# Changing a nanobody against a cysteine dioxygenase family protein

The starting design is a 116-residue nanobody that meets its target, a cysteine dioxygenase family protein, mainly through its CDR3 loop.

Target sequence: MTTDYAVDKAQSEPGFDFPGAAELIDTVADAVREKEPDRIADQVKKGLCRLISSAEFQLPRAFMEAAEDHYARRLVYRDPEGRFSIVAMTWGVGQGTPLHDHCGLWCVEGVCHGRIRIEQYQHRESRDGLERFRLEEIISSETGGAGCLIPPHEHHRILNDREDDVAVTLHIYGGDMESCNIFLPESGDWYRKESRSLQFDA

Starting nanobody: EVQLQASGGGLVQAGGSLRLSCAASRSLFSEKEMGWYRQAPGKQRELVASITREDEENYPDSVKGRFAISRDNAENTVYLQMNSLKPEDTAVYYCNTMNDRLNMFWGQGTQVTVSS

Folding the sequences together gives this model.
């Protein structure tokens, strides 16, 4: 099988496989042929919602396992051409994010299990390394719910909205999501901006 | 359990005092910025006190001089002493941490109600 074996350094890193993953990957790969991020995100969202509501959809057991002191990020797929990536996140009880951005990448997020509270913020102004945000919307999203974040409207917090169970989400990014900016409360509605590298869990 | 749990809330008359406590697992406690936040219905969750690993304390103007954060490293516990309470302080109070993995842990909140 030498012609059947292709060693390509541009291929994606190993990721988690599950029923429906290949179809999702194909859907996203087709969607990114569009030029406009709004059109891409809309197609991706429809495909993600279809996957999550499918009777055959089943996440790996590992995605139901929360880490003790951080929400887990597990790579599902990394496009060899760098056009998109798919990440699963597991939110234990009490786990969530600070306010953060996606460093200019569009993002589509879907709830695969449980319930997530999403807090959408609008950036208002910058001054001397501080950033001012206003909370615009609080969304409670249950299994099957999905949404899009498209720059410059990319600032949010996510937290597990259940006190008795994990939550699991799938996130599709318009590139490799290896870093973000987080915004830590300083005073009132002012935040200090800090860059962070993001890591994957096994 | 690896969670933050806030307690000590209750009903108090204006001008009174309460002391909140937040028990944390060791993994969440010793190397983290710890904080107290509050959220009234329909309002943005806001910081009311924070303390860094170096014991630097921060407070918004609305509570400065009235609230004091402290921690007990031996007991893995963070406290919020609230004095001179006002009806505006009525909210659910939450404790949290921040670690290198972009994680904020929210324990169950504790209700504080200040009657006039």
């Amino acid at each position: 099988m030498t012609t059947d074996y292709a060693v390509d350094k541009a291929q994606s890193e190993p990721g988690f496989d599950f029923p429906g993953a290949a179809e999702l990957i194909d859907t996203v790969a087709d969607a990114v042929r569009e030029k406009e991020p709004d059109r891409i995100a809309d197609q991706v969202k429809k495909g993600l919602c279809r996957l999550i509501s499918s009777a055959e959809f089943q996440l790996p057991r590992a995605f139901m396992e929360a880490a003790e002191d951080h929400y887990a990020r597990r790579l599902v797929y990394r496009d060899p051409e760098g056009r998109f990536s798919i990440v699963a996140m597991t939110w234990g009880v009490g786990q969530g994010t600070p306010l953060h951005d996606h460093c200019g990448l569009w993002c589509v997020e879907g709830v695969c299990h449980g319930r997530i509270r999403i807090e959408q913020y609008q950036h208002r102004e910058s001054r001397d390394g501080l950033e001012r945000f206003r909370l615009e919307e609080i969304i409670s999203s249950e299994t099957g719910g999905a949404g899009c974040l498209i720059p410059p409207h990319e600032h949010h917090r996510i937290l597990n909205d259940r006190e008795d169970d994990v939550a699991v989400t799938l996130h599709i990014y318009g590139g490799d999501m290896e870093s973000c900016n987080i915004f830590l409360p300083e005073s009132g509605d002012w935040y200090r901006k800090e860059s962070r590298s993001l890591q994957f869990d096994a | 359990e690896v969670q933050l749990q806030a307690s000590g809330g209750g009903l108090v008359q204006a001008g009174g005092s309460l002391r909140l406590s937040c028990a944390a697992s060791r993994s969440l406690f010793s190397e983290k910025e710890m904080g107290w936040y509050r959220q009234a219905p329909g309002k943005q969750r806001e910081l009311v006190a924070s303390i860094t690993r170096e014991d630097e304390e921060n407070y918004p103007d609305s509570v400065k001089g009235r609230f004091a954060i402290s921690r007990d490293n031996a007991e893995n516990t963070v406290y919020l002493q609230m004095n001179s309470l006002k009806p505006e302080d009525t909210a659910v109070y939450y404790c949290n941490t921040m670690n290198d993995r972009l994680n904020m842990f929210w324990g169950q909140g504790t209700q504080v109600t200040v009657s006039s």

Numbering runs sequentially along each chain, without an antibody scheme. All structures and binding outcomes here are computed by a structure prediction model, and none is measured.

The nanobody's Met104 and Trp106 form backbone hydrogen bonds with the target loop at Gly96 and Gly94. Its Asn99, Arg101 and Asn103 meet another target loop at Asp69 and His70, and Arg101 also forms a salt bridge with target Asp201. Nanobody Met98 rests against target Pro98 and Leu184.

Each candidate alters the nanobody and is compared with the working design, the best one so far.

## Asn103Thr

What happens when threonine replaces CDR3's Asn103, which touches target His70 and hydrogen-bonds to the backbone of Asp69?

The change is predicted to strengthen binding and enters the working design. Thr103 keeps the His70 contact, adds target Tyr71 and Gln95, and bonds to Tyr71's backbone instead. Its compact, branched side chain probably fits better between the two target loops.

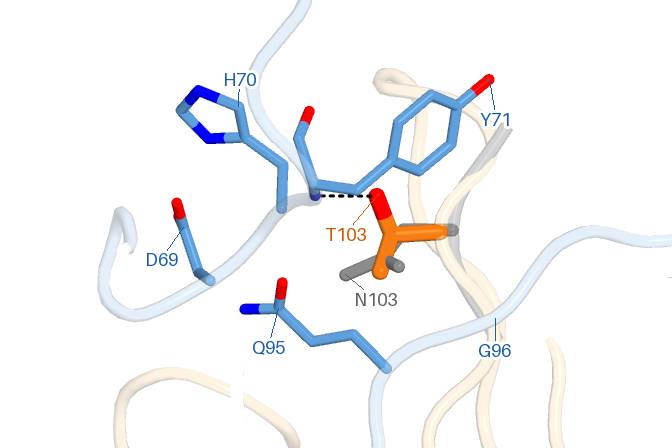
Asn103Thr near target His70, Tyr71 and Gln95, with the old side chain gray, the new one orange and target residues blue. These views use one predicted model apiece and draw its polar contacts as dashes; some don't hold up in repeat predictions, and the text doesn't count them.

## Arg101Ala and Met104Phe

Arg101 reaches target His70, Gln199 and Asp201, while Met104 lies along Thr97 and Pro98. How do alanine and phenylalanine fare in their places?

Predicted binding is much weaker, and the model cannot place the nanobody reliably. Losing the salt bridge or introducing a rigid ring could be responsible.

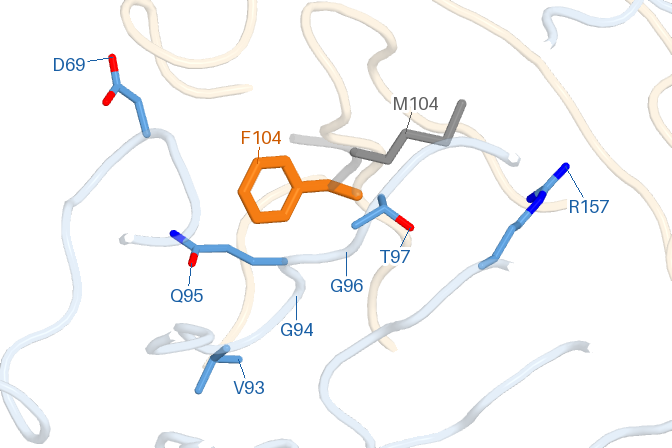
Met104Phe near target Gly96, Thr97 and Arg157, with the candidate laid onto the earlier pose.

## Ser27Arg, Leu28Glu, Ser50Asp and Asn58Asp

Ser27 grazes target Glu68, Asn58 grazes Pro185, Glu186 and Arg192, and Leu28 and Ser50 have no steady partner. What does making them all charged do?

It is expected to hurt. Arg27 gains a salt bridge with target Glu68, but Asp58 sits near the similarly charged Glu186, and framework contacts with target Leu135 and Pro185 disappear. Repulsion and lost packing may outweigh the gain.

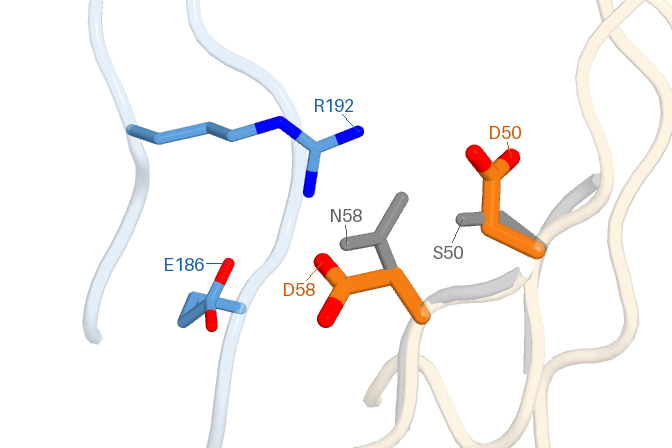
Asn58Asp and Ser50Asp near target Glu186 and Arg192, with the old nanobody laid onto the new pose.

## Leu102Phe and Thr103Pro

Leu102 rests against target Ile182 and Arg196, and Thr103 bonds to Tyr71's backbone. What follows from a larger ring and a proline here?

The candidate is a far poorer predicted binder, with no dependable placement. Proline lacks both a hydroxyl and a backbone NH and may distort CDR3, though crowding by phenylalanine is also possible.

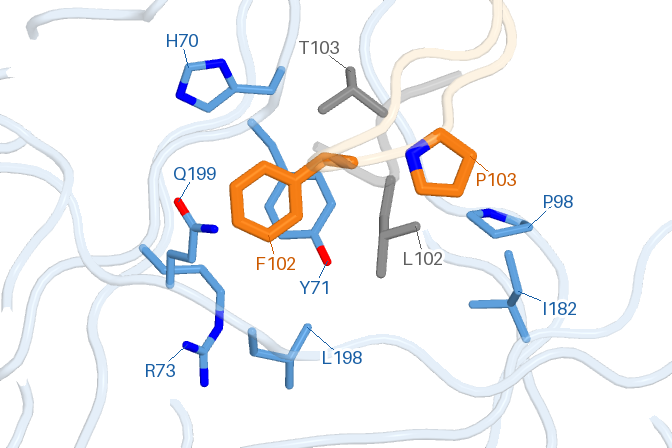
Leu102Phe and Thr103Pro near target His70, Tyr71 and Ile182.

## Lys32Glu and Met104Glu

How does glutamate do in place of both Lys32, which has no steady target contact, and Met104, which lies along target Gly96 to Pro98?

Predicted binding is stronger, and both changes join the working design. Glu104 preserves methionine's contacts and adds a salt bridge with target Arg157, while Glu32 finds no steady partner. The bridge is the likeliest explanation, although neither change is tested alone.

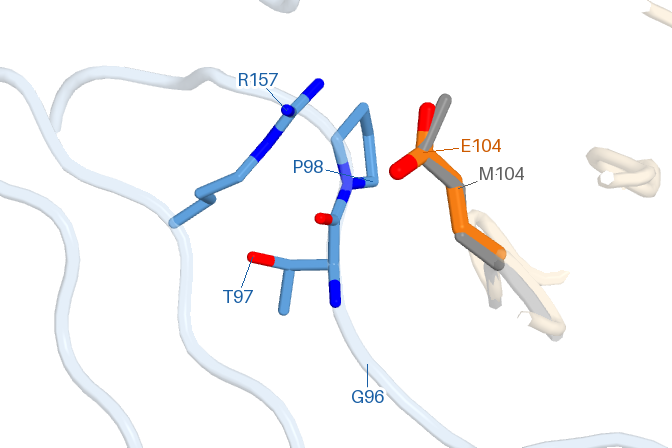
Met104Glu beside target Gly96, Thr97, Pro98 and Arg157.

## Glu33Trp

In CDR1, Glu33 forms a salt bridge with target Arg192. What if it becomes tryptophan?

Predicted binding is essentially unchanged, so the working design stands. Trp33 lies against target Leu184 and Pro185, and this nonpolar contact seems to offset the lost bridge.

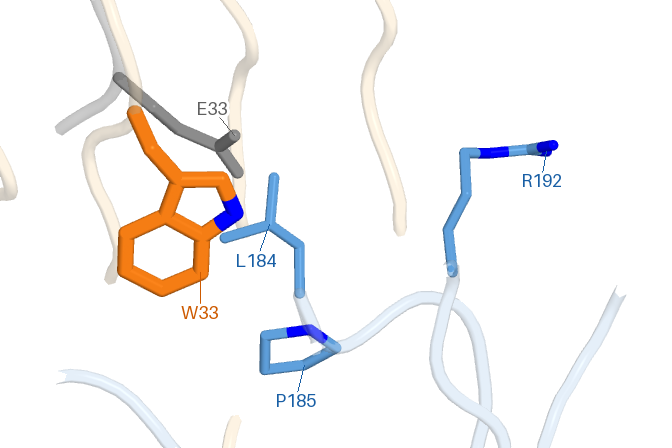
Glu33Trp near target Leu184, Pro185 and Arg192.

## Asn58Ser

Asn58, in CDR2, now hydrogen-bonds to the backbone of target Glu186. What does the shorter serine do?

It is predicted to weaken binding and is set aside. Ser58 bonds to the backbone of both target Glu186 and Ser187, so the contacts do not explain the decline.

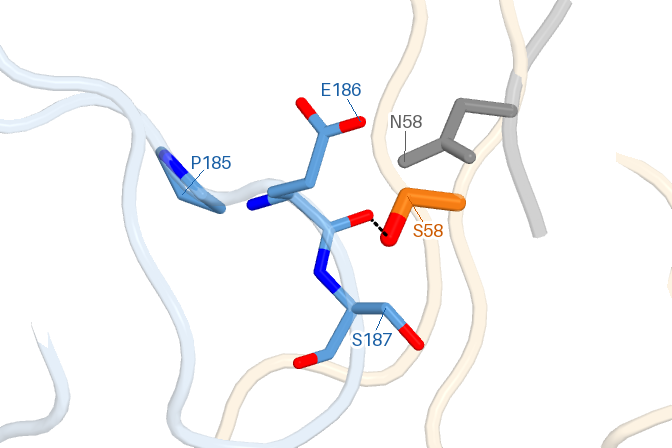
Asn58Ser beside target Pro185, Glu186 and Ser187.

## Phe29Ser, Glu31Phe, Glu33Trp and Asn58Ser

Phe29 and Glu31 have no steady target contact, Glu33 pairs with target Arg192, and Asn58 bonds to Glu186. What comes of changing them together?

The result is a better predicted binder and becomes the working design. Trp33 meets target Pro185 and Ser58 keeps the Glu186 bond. Elsewhere, nanobody Val2 engages target Glu68 and Asp69, and Arg101 bonds to Gln199. Ser29 and Phe31 make no steady contact, yet neither of the other changes helps alone, so an indirect effect on CDR1's shape is plausible.

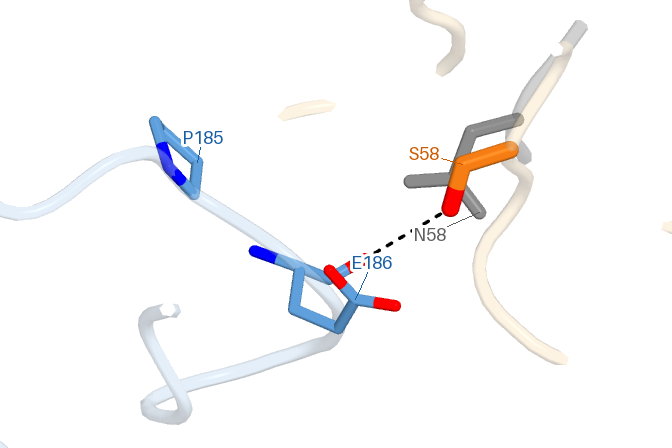
Asn58Ser beside target Pro185 and Glu186.

## Leu102Val and Thr103Ala

What happens on shrinking Leu102, which touches target Ile182 and Arg196, and Thr103, which touches His70, Tyr71 and Gln95?

This is expected to hurt considerably. Val102 trades target Ile182 for Pro98 and Leu198, while Ala103 loses Gln95 and the bond to Tyr71. Threonine's missing hydroxyl may matter, but valine's share is unknown.

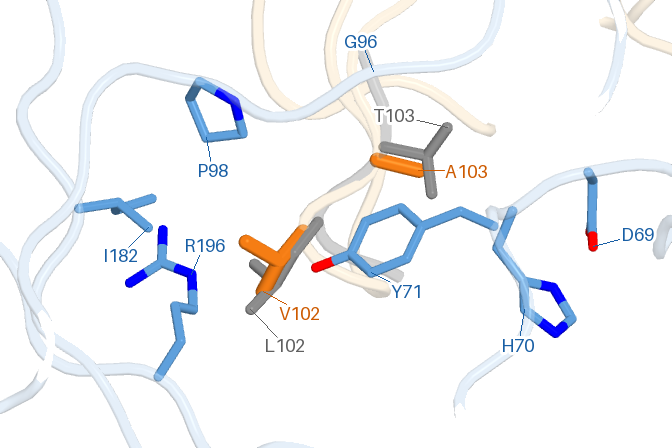
Leu102Val and Thr103Ala near target Tyr71, Pro98, Ile182 and Arg196.

## Trp33Asp, Asn99Leu, Arg101Thr and Leu102Tyr

Trp33 touches target Pro185, Asn99 bonds to Asp69, Arg101 pairs with Asp201, and Leu102 meets Ile182 and Arg196. How does replacing them all turn out?

Predicted binding is far weaker. Asp33 has no steady partner, Leu99 touches target Asp69 without bonding, Thr101 turns to Arg196, and Tyr102 moves to Tyr71 and Leu198. The loss of CDR3's polar anchors probably contributes.

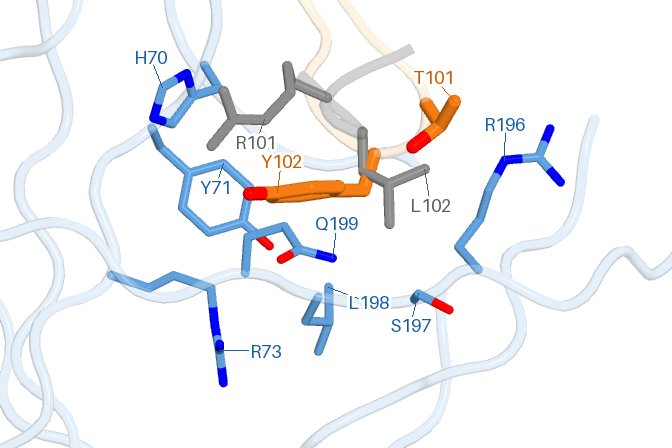
Leu102Tyr and Arg101Thr near target Tyr71, Arg196 and Leu198.

## Met98Ala and Glu104Ser

Met98 covers target Pro98, Ile182 and Leu184, and Glu104 pairs with Arg157. What do small side chains do here?

They give a poorer predicted binder. Ala98 only grazes target Leu184. Ser104 keeps the Gly96 bond and adds one to Thr97 but loses Arg157, and nanobody Arg101 loses its salt bridge too. New contacts from CDR1 and CDR2 apparently fail to compensate.

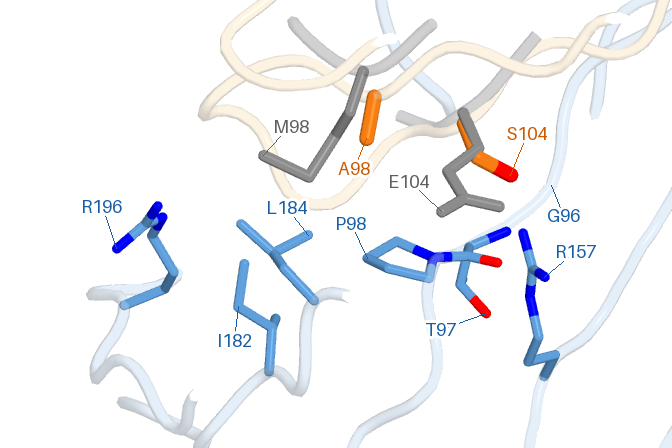
Glu104Ser and Met98Ala near target Pro98, Arg157, Ile182 and Leu184.

## Ser30Leu

Ser30 has no steady contact with the target. Does leucine make a difference?

Predicted binding stays about level, and the change is not kept. Leu30 finds no partner either. Nanobody Arg101's bond to target Gln199 disappears, suggesting that it matters little.

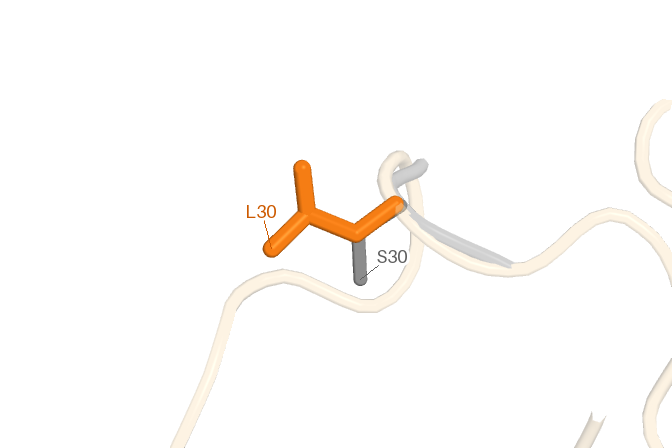
Ser30Leu, with no target residue close enough to be drawn.

## Leu102Ile and Phe105Arg

Leu102 contacts target Ile182 and Arg196, while Phe105 lies against Asp69 and Gln95. What do isoleucine and arginine bring?

Predicted binding hardly moves, and the working design stays. Ile102 touches target Pro98 and Arg196, and Arg105 meets Gly94 and bonds to Val93's backbone. Nanobody Trp106 loses target Leu159. Gains and losses seem to balance, and the Ile182 contact at position 102 looks replaceable.

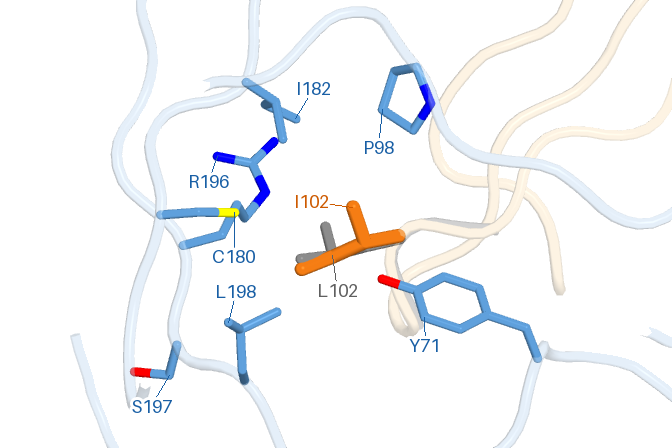
Leu102Ile near target Pro98, Ile182 and Arg196.

## Arg26Ser, Ser58Asp, Met98Gln and Thr103Ile

Arg26 pairs with target Glu68, Ser58 and Thr103 bond to Glu186 and Tyr71, and Met98 covers the patch around Ile182. What is the effect of this set?

It is predicted to weaken binding sharply, leaving the nanobody's position uncertain. Glutamine brings a polar group to a nonpolar patch and isoleucine lacks threonine's hydroxyl, but no single change can be blamed.

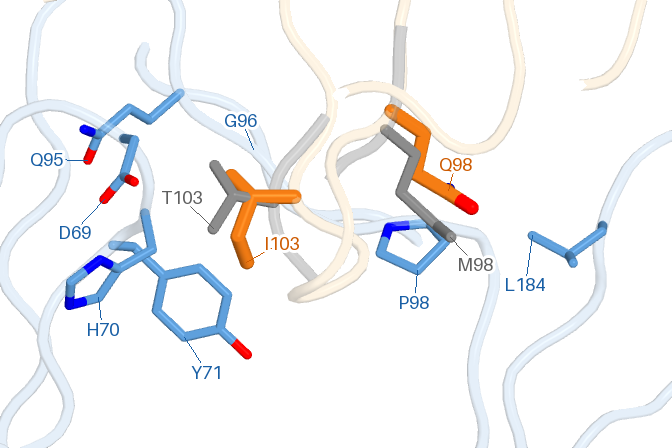
Thr103Ile and Met98Gln near target Tyr71, Gln95, Pro98 and Leu184.

## Ser58His, Leu102Gly, Glu104Asp and Phe105His

Ser58 bonds to target Glu186, Leu102 touches Ile182 and Arg196, Glu104 pairs with Arg157, and Phe105 meets Asp69 and Gln95. How do their replacements compare?

Predicted binding is weaker. His58 and Asp104 preserve the hydrogen bond and salt bridge, but Gly102 and His105 only brush the target. Bridges to target Glu119 and Asp201 also vanish. Looser CDR3 packing is a likely contributor.

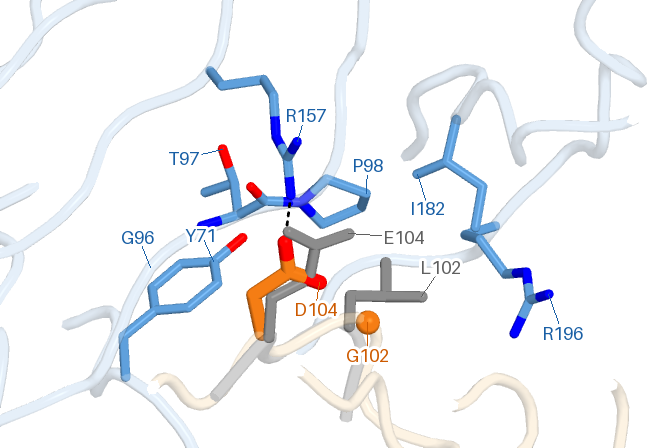
Glu104Asp and Leu102Gly near target Gly96, Arg157, Ile182 and Arg196.

## Met98Phe and Glu104Tyr

What if aromatic rings replace Met98, on the target's Pro98, Ile182 and Leu184, and Glu104, the partner of target Arg157?

The pair is expected to hurt. Phe98 covers the same patch, while Tyr104 keeps the Gly96 bond and touches Arg157 without a salt bridge. The missing charge may be the cause, though Phe98 could also crowd nanobody Leu102, which loses target Ile182.

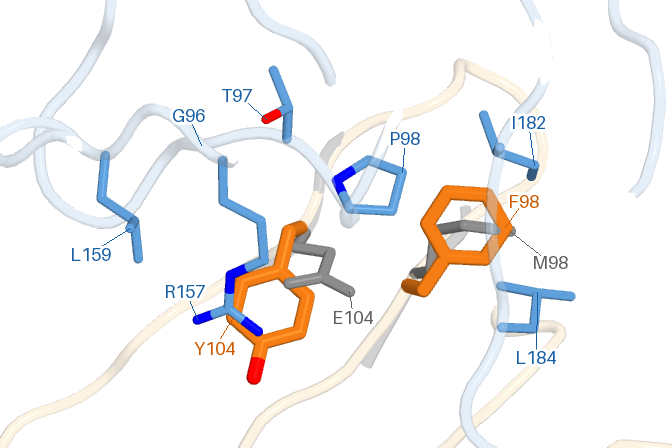
Glu104Tyr and Met98Phe near target Pro98, Arg157, Ile182 and Leu184.

## Arg26Phe, Ser58Asp, Asn99Tyr and Arg101His

Arg26 and Arg101 pair with target Glu68 and Asp201, while Ser58 and Asn99 bond to Glu186 and Asp69. What results from exchanging these polar residues?

The candidate is a much poorer predicted binder. Phe26 and Tyr99 have no steady partner, Asp58 touches target Ser187, and His101 bonds through its backbone to Arg196. Giving up the original salt bridges and hydrogen bonds together probably accounts for the drop.

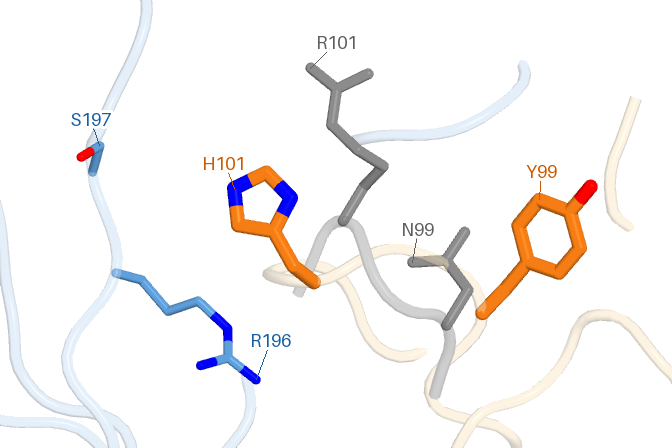
Arg101His and Asn99Tyr with target Arg196 and Ser197, the old nanobody laid onto the new pose.

## The resulting design

The best design carries Phe29Ser, Glu31Phe, Lys32Glu, Glu33Trp, Asn58Ser, Asn103Thr and Met104Glu. It is a far better predicted binder than the start, with a confidently modelled interface in which Glu32 now pairs with target Arg196.

Final nanobody: EVQLQASGGGLVQAGGSLRLSCAASRSLSSFEWMGWYRQAPGKQRELVASITREDEESYPDSVKGRFAISRDNAENTVYLQMNSLKPEDTAVYYCNTMNDRLTEFWGQGTQVTVSS

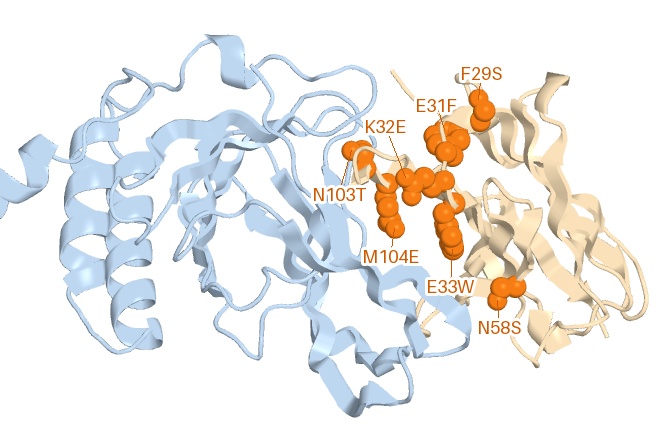
The final complex, with the target pale blue, the nanobody pale orange and side chains that differ from the start as orange spheres.

## What does this target want from a binder?

The predictions favor a CDR3 that fits closely between the target's Asp69 to Tyr71 and Gly94 to Pro98 loops. Threonine at nanobody position 103, bonding to target Tyr71, has the clearest support because it is tested alone.

The remaining preferences are inferred from combined changes. Position 104 favors glutamate, whose backbone bonds to target Gly96 while its charge meets Arg157. Position 101 favors arginine facing target Asp201, and position 99 asparagine bonding to Asp69. Methionine at 98 suits the nonpolar patch of target Pro98, Ile182 and Leu184, with leucine or isoleucine beside it at 102. Outside CDR3, Arg26 complements target Glu68, while position 33 accepts either glutamate or tryptophan.

The predictions argue against stripping away these polar anchors, shrinking the nonpolar side chains or putting aromatic rings at 102 and 104. Aspartate at 58, near target Glu186, also appears only in poorer predicted binders.